Q: What surface of the target does the binder cover?

A: A largely hydrophobic patch of helices, with neighbouring loops and strands, on a PfpI-family intracellular protease from Peptoclostridium. All structures and outcomes here are computed predictions, not assay results.

Q: The target sequence is: MHEKRIGILVEDDFEDLELYYPYFRLIEAGCKAEIIGSRGRDYYKGKKGLSIRKDVAIEDIMPKAYDGVIIPGGWAPDKLRRNERVCSFVREIYNQGKLVASICHGPWVMISSNIVKGHTMTATAAIKDDLINAGAHWEDKAAVRDGNIITSRNPHDLPAFMKEILSFID

The 79-residue minibinder starts as: QFFEFDPDNPAQSRAARYLLPLLLAIIDEELFSAAYELYERVVRAAARGRGSFFFGDDGFFASPEDAREYARLQERLRQ

Backbone model:
């Protein structure tokens, strides 16, 4: 089996488990999991007392080299969605038919990447209206897969989230 | 693998790091939800300076009940 290369986007104030749980579940499954941050910064602080070191900078990578991207929640998506290199990366992965997975507030980045219209999605209820107004169809479920998009709501959903992700990239 | 503590919140950082291995070992949705609820209570209490109960060397738990729940979850996970 070909080793899958999955990027995990990071910025300050990420939801600790929404980054860490997928990261370790991917490594356990034999994937190459990479923390994607920004040039000039090495470490990022989560909301709940942990930090993580970036593996690569968004400025230095090629979307074609990746099999998917995961977007953790927290407040990190508020910053991530403002970075056009991030949005372009997500859009390019989506357009290649590759995995775009997002949890909690993470779908804010997908809205800013212009990839949500017509898709059935979930997220934290706090951004339900944002998704609907951007043209998505809302479902309140632990994990929702629509094509190459997989979405979930909060840390309680992490096992279901990763089950869908691992099934997709298998 | 390598974790960094938030220097502005060392009690919260230590509590999160201590409980993280429990959560990372769970793939069952029901068991994960129970463990996550414990994690949330302990980490929140530590952030507010309220993790006064000790189990082991560090003060992570806000109550003896939380320490008992941690032990119970670990026992379930060993199955």
């Amino acid at each position: 089996m070909h080793e899958k290369r999955i990027g995990i986007l990071v910025e300050d104030d990420f939801e600790d488990l929404e980054l860490y749980y997928p990261y370790f579940r991917l490594i356990e499954a034999g994937c190459k999991a990479e923390i994607i941050g920004s040039r000039g910064r090495d470490y990022y602080k989560g909301k709940k007392g942990l930090s993580i070191r970036k593996d690569v900078a968004i400025e230095d990578i090629m979307p074609k080299a990746y099999d998917g991207v995961i977007i953790p929640g927290g407040w990190a998506p508020d910053k991530l969605r403002r970075n056009e290199r991030v949005c372009s990366f997500v859009r390019e992965i989506y357009n290649q038919g590759k995995l775009v997975a997002s949890i909690c507030h993470g779908p804010w980045v997908m809205i800013s990447s212009n990839i949500v219209k017509g898709h059935t999605m979930t997220a934290t209820a706090a951004i339900k209206d944002d998704l609907i107004n951007a043209g998505a169809h809302w479902e309140d479920k632990a994990a929702v897969r629509d094509g190459n998009i997989i979405t979930s709501r909060n840390p309680h959903d992490l096992p279901a989230f990763m089950k869908e992700i691992l099934s997709f990239i298998d | 693998q390598f974790f960094e503590f938030d220097p502005d919140n060392p009690a919260q950082s230590r509590a999160a790091r201590y409980l993280l291995p429990l959560l990372l070992a769970i793939i069952d949705e029901e068991l994960f939800s129970a463990a996550y609820e414990l994690y949330e209570r302990v980490v929140r209490a530590a952030a507010r300076g309220r993790g006064s109960f000790f189990f082991g060397d560090d003060g992570f738990f806000a109550s003896p009940e939380d320490a008992r729940e941690y032990a119970r979850l670990q026992e379930r996970l060993r199955q």

What do the binder edits S33->Y and Y36->W do?

A: They are predicted to be strongly deleterious. In helix 2, S33 hydrogen-bonds to target H156, and Y36 rests against target L17, P155 and H156. The edited binder cannot be placed reliably; perhaps one or both larger rings do not fit.

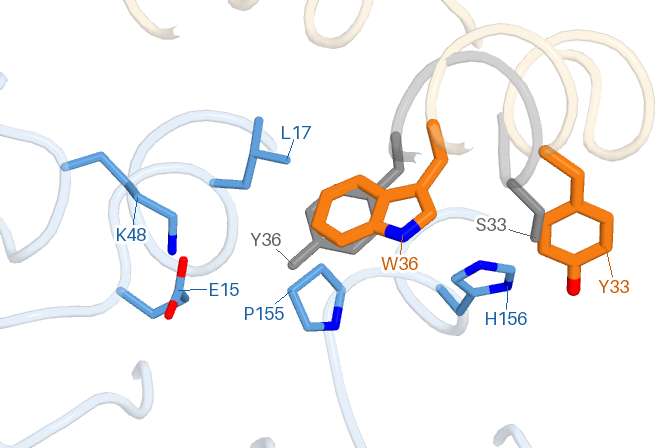
S33->Y and Y36->W near target L17, P155 and H156, with old side chains gray, new ones orange and target residues blue. Each close-up shows one of several predicted models, with close polar atoms joined by dashes; the text goes by what most predictions agree on, which may be fewer bonds.

Q: What about L23->F with I26->Y?

A: The pair is expected to hurt badly. L23, in helix 1, touches target L17, while the loop backbone at I26 hydrogen-bonds to target Y21. No dependable pose emerges with the aromatics, so crowding is only a guess.

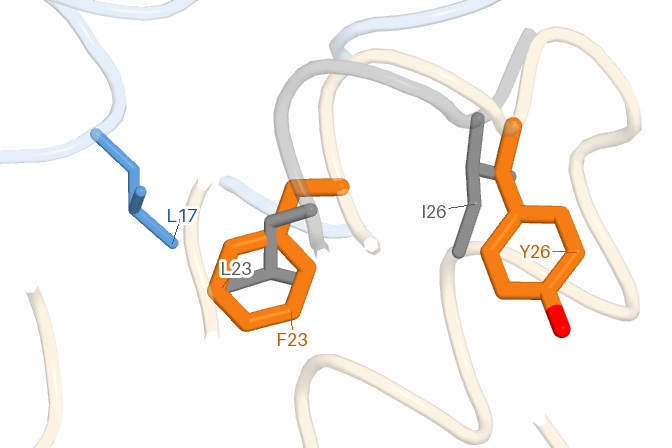
L23->F and I26->Y with target L17.

Q: And P7->W with Q12->W?

A: This is predicted to impair binding severely. Loop position 7 has no lasting target contact either way. In helix 1, Q12 lies against target K48 and G49, whereas tryptophan only grazes target L50.

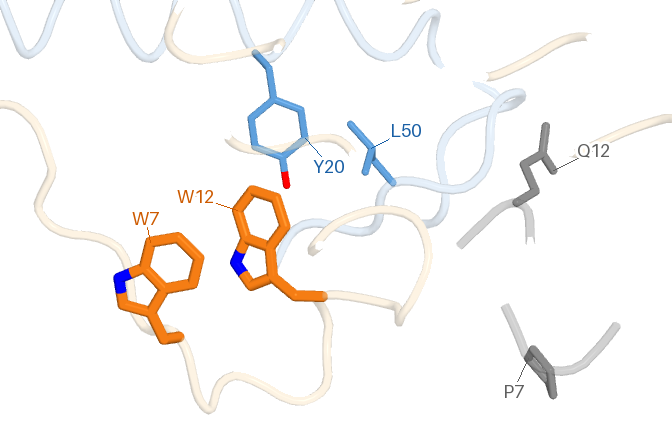
P7->W and Q12->W with target Y20 and L50, the old binder overlaid on the new pose.

Q: How do L20->W and L24->F fare?

A: They are predicted to destabilize the complex greatly. In helix 1, position 20 trades target Y20 for D16 and L17, and position 24 trades target Y21 for L17 and Y20. The binder shifts and its F3 loses its packing, suggesting too much combined bulk.

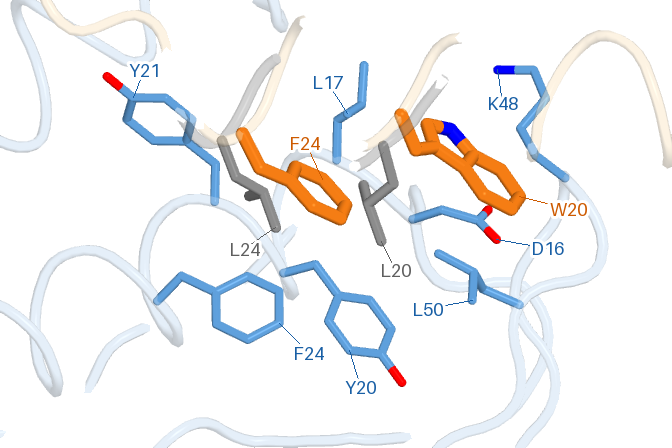
L20->W and L24->F among target D16, L17, Y20, Y21, F24 and L50.

Q: What if L24->F comes with S13->R?

A: That is expected to hurt. The new ring keeps target Y21 and F24 and adds L17 and Y20, but arginine loses serine's hydrogen bond to the target G49 backbone. Extra packing may not repay that loss, though neither edit is isolated.

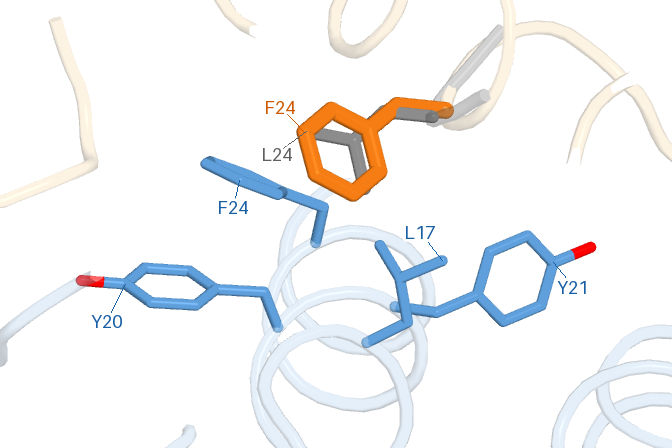
L24->F beside target L17, Y20, Y21 and F24.

Q: And D8->L with E40->R?

A: These are predicted to be highly deleterious. Loop residue D8 gives up a faint contact with target K45. In helix 2, E40 loses its salt bridge to target K48, arginine merely brushes target H156, and the binder moves. Reversing a charge beside lysine plausibly contributes.

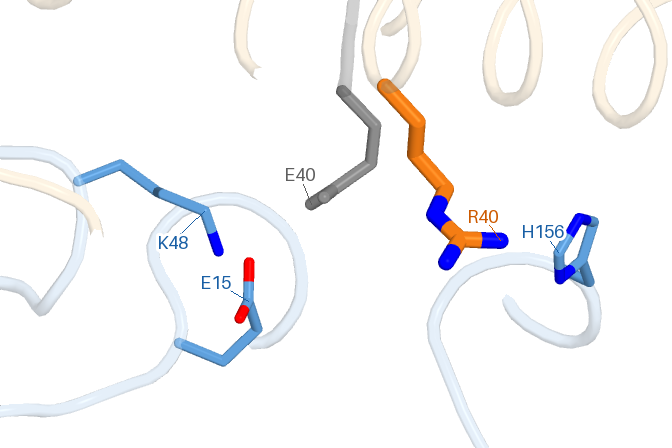
E40->R with target E15, K48 and H156.

Q: What does I27->E do?

A: It is predicted to improve binding. Like isoleucine, this loop glutamate lies against target R25, but it adds a salt bridge, which apparently outweighs the like charge of nearby target E28. This becomes the best design so far, and E27 is carried forward.

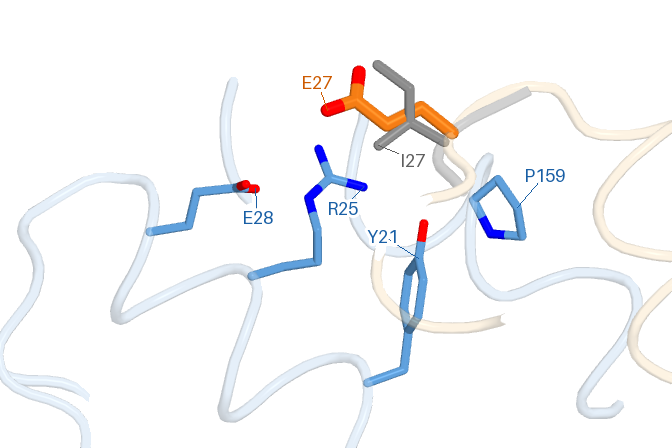
I27->E near target Y21, R25 and E28.

Q: On that background, what about D28->P and E29->D?

A: They are expected to hurt considerably. Proline settles against target P159, which D28 only skims, while position 29 loses its light touch on target P159 and A160. The neighbouring binder I26 hydrogen bond and E27 salt bridge disappear, possibly because proline constrains the loop.

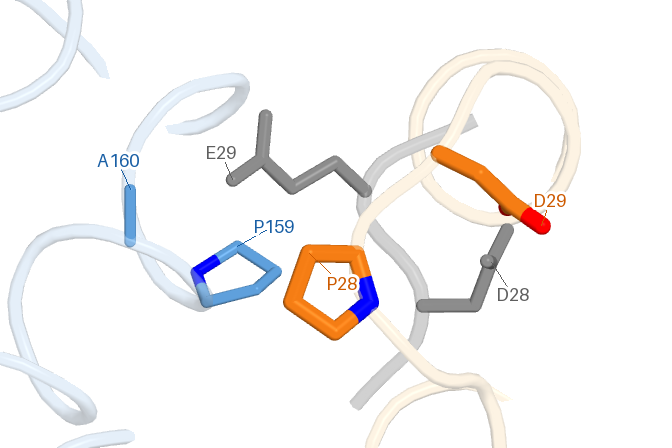
D28->P and E29->D beside target P159 and A160.

Q: And Q12->R with I26->L?

A: Together they are predicted to impair binding. Arginine keeps target K48 and G49 and hydrogen-bonds to the target K47 backbone; leucine preserves the backbone bond to target Y21. Binder E40 loses packing against target K48, but the contacts explain little.

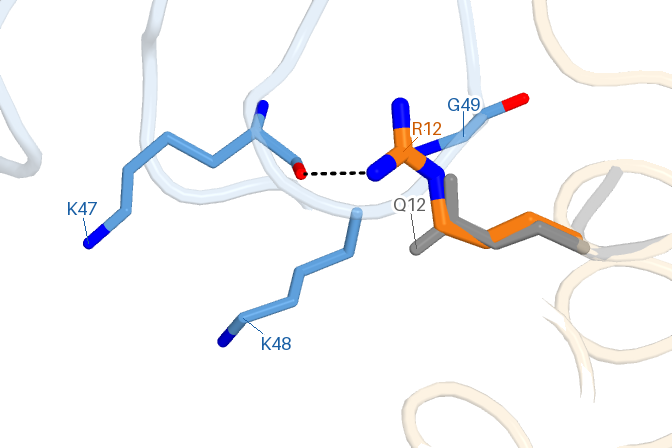
Q12->R beside target K47, K48 and G49.

Q: How about A16->F with L20->F?

A: This design is predicted to destabilize the complex. Position 16 adds target Y20 to its L50 contact, and position 20 leaves target L50 to span L17, Y20, Y21 and F24. However, binder Q12 and S13 lose contacts with target G49, so the rings may displace the start of helix 1.

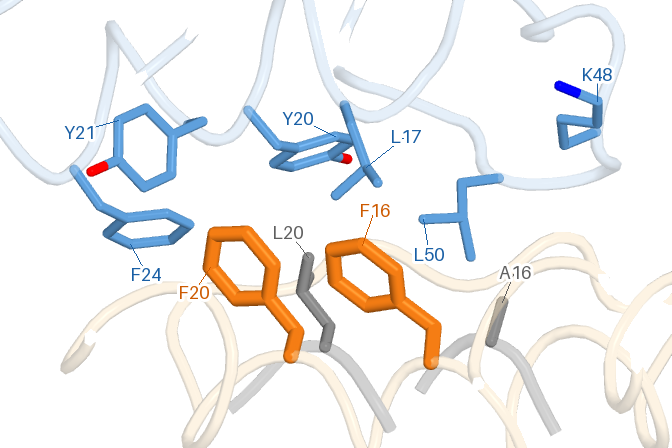
A16->F and L20->F among target L17, Y20, Y21, F24 and L50.

Q: What follows from D8->R and Q12->M?

A: They are predicted to be deleterious. In the best design so far, D8 forms a salt bridge with target K45; arginine puts a like charge there instead. Methionine scarcely reaches target K48 and G49, where glutamine packs. Either change could matter.

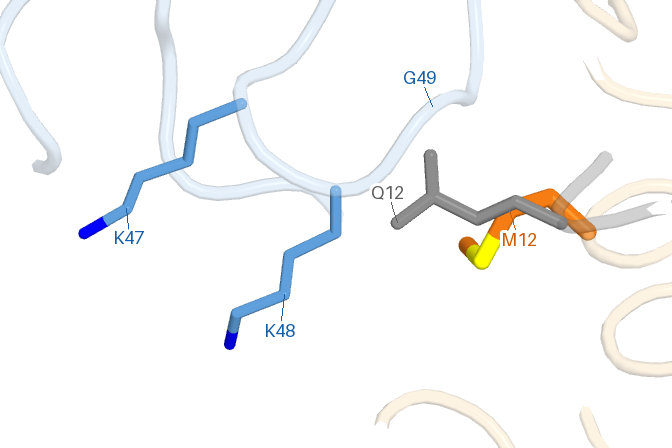
Q12->M near target K47, K48 and G49.

Q: And A25->L?

A: It is expected to hurt. Neither side chain at this helix 1 position steadily touches the target, and binder E4 and D6 actually gain backbone hydrogen bonds, so the contacts do not explain it.

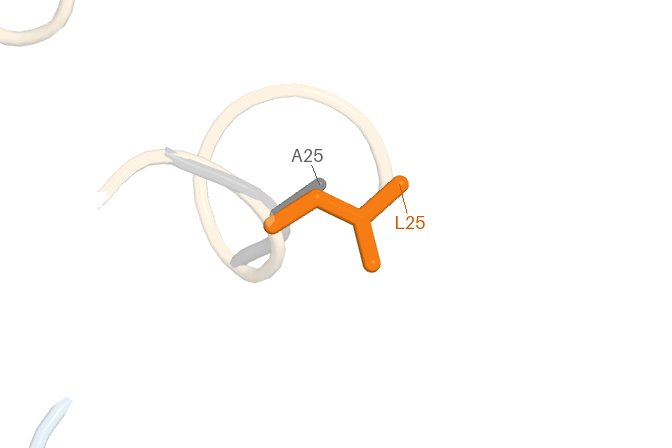
A25->L, with no target residue close enough to draw.

Q: What about E4->S with E37->F?

A: The pair is predicted to be neutral and is not kept. Loop residue E4 has no steady contact in the best design so far, and serine only brushes target Y43, G49 and S51. Either residue at 37 leans on target H156.

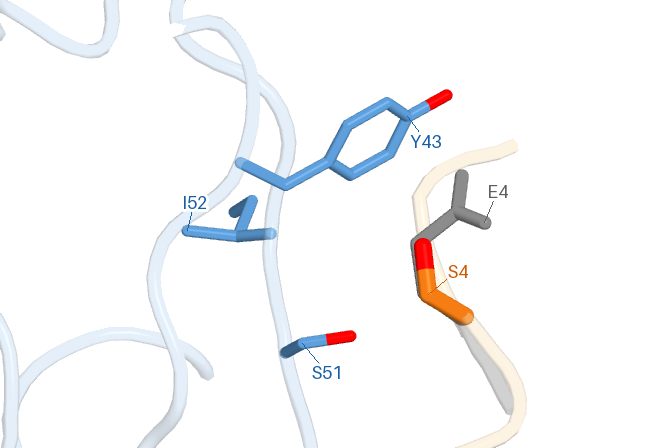
E4->S near target Y43, S51 and I52.

Q: And E37->M with Y39->D?

A: This is predicted to impair binding sharply. In helix 2, E37 meets target H156 and Y39 covers target L17; the edited binder finds no trustworthy pose. Since position 37 seems to tolerate phenylalanine, a charge beside hydrophobic L17 is the likelier, unproven, cause.

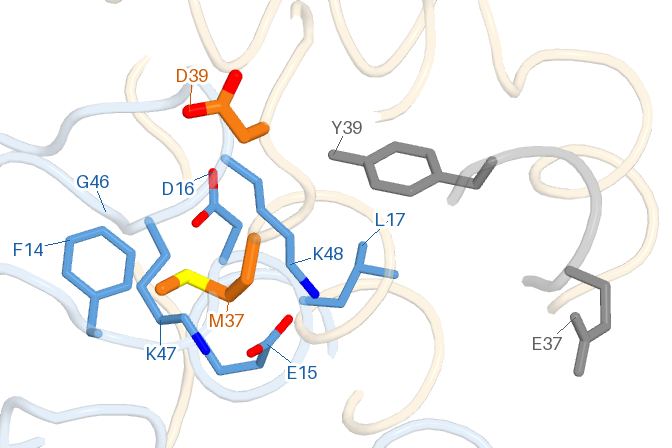
E37->M and Y39->D overlaid on the earlier design's pose, near target E15, L17 and K48.

Q: What does L23->A do?

A: It is predicted to destabilize the complex markedly. Alanine loses leucine's contact with target L17, the binder shifts, and its Q12, S13 and A16 lose contacts too. Leucine's reach appears to help seat helix 1.

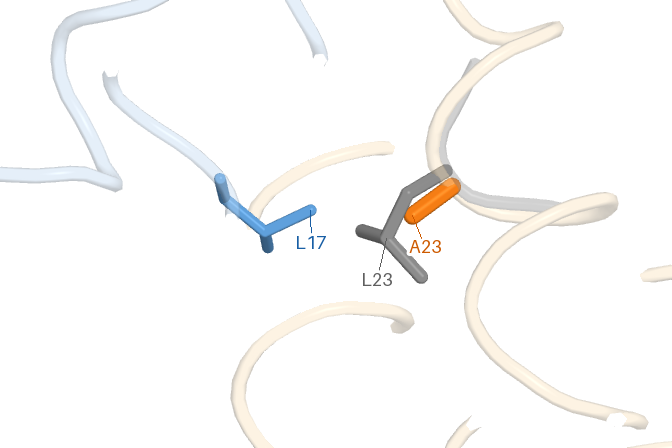
L23->A beside target L17.

Q: And Y36->F?

A: This edit is predicted to be neutral, so Y36 stays. Both rings contact target L17, P155 and H156, suggesting that the hydroxyl contributes little.

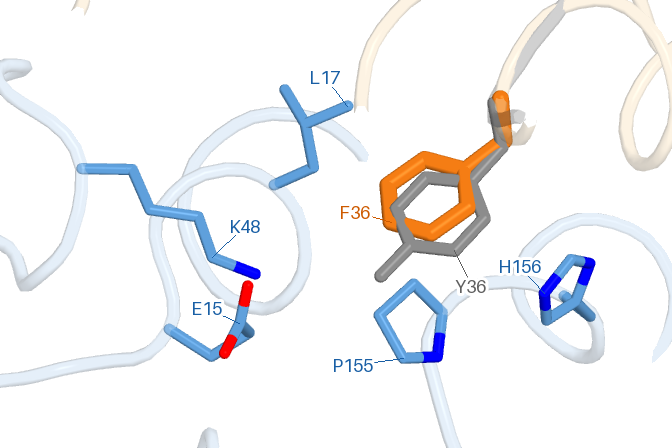
Y36->F with target L17, P155 and H156.

Q: What about Q12->R alone?

A: It is expected to make little difference and is not kept. Arginine lies along target K48 and G49 as glutamine does. This points to I26->L, alone or in combination, as the liability in the earlier pair.

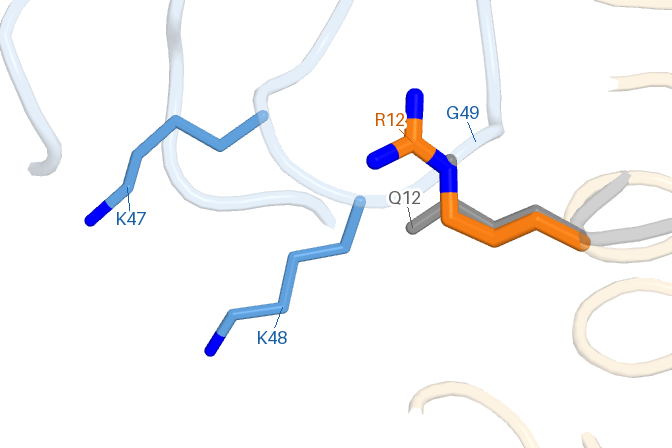
Q12->R with target K47, K48 and G49.

Q: How do D28->E and F55->R fare?

A: They are predicted to be beneficial, and both are kept. Either acid at 28 only grazes target P159, and loop position 55 has no steady target contact before or after. The contacts offer no explanation, and neither edit can take sole credit.

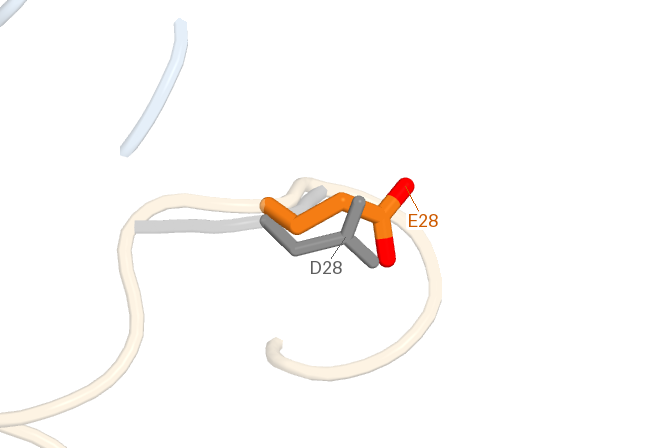
D28->E, with no target residue near enough to show.

Q: Which design is best overall?

A: The one carrying I27->E, D28->E and F55->R, which is predicted to bind better than the start, with a confidently modelled interface.

Its sequence is: QFFEFDPDNPAQSRAARYLLPLLLAIEEEELFSAAYELYERVVRAAARGRGSFFRGDDGFFASPEDAREYARLQERLRQ

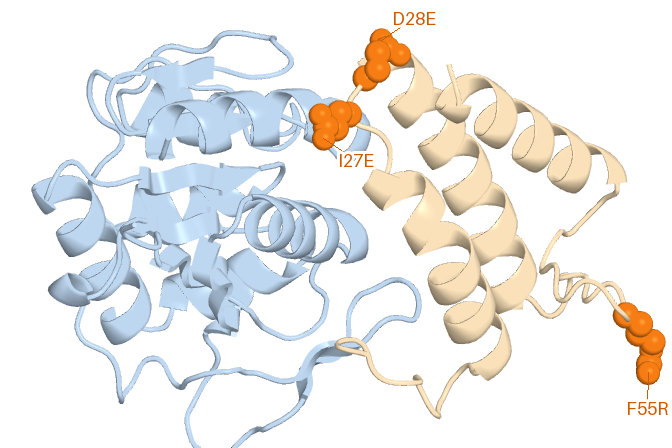
The final complex, with the target pale blue, the binder pale orange and the side chains from I27->E, D28->E and F55->R as orange spheres.

Q: What does this target want from a binder?

A: The predictions favor a closely fitted hydrophobic centre. Binder A16, L20, L23 and L24 cover target L50, Y20, L17, Y21 and F24. Binder aromatics F32, Y36 and Y39 meet target L17, Y21 and the helix around H156, with phenylalanine equally acceptable at 36.

Around that centre, they favor binder acids facing target bases: D6 and D8 at K45, E40 at K48, and E27 at R25, the only gain traced to a single edit. They also favor glutamine or arginine at 12, serine at 13 for its bond to target G49, and keeping A25 and I26.

They disfavor shortening L23 and, judging from paired edits, adding large rings to helix 1, reversing the acidic charges, or placing proline at 28 or aspartate at 39.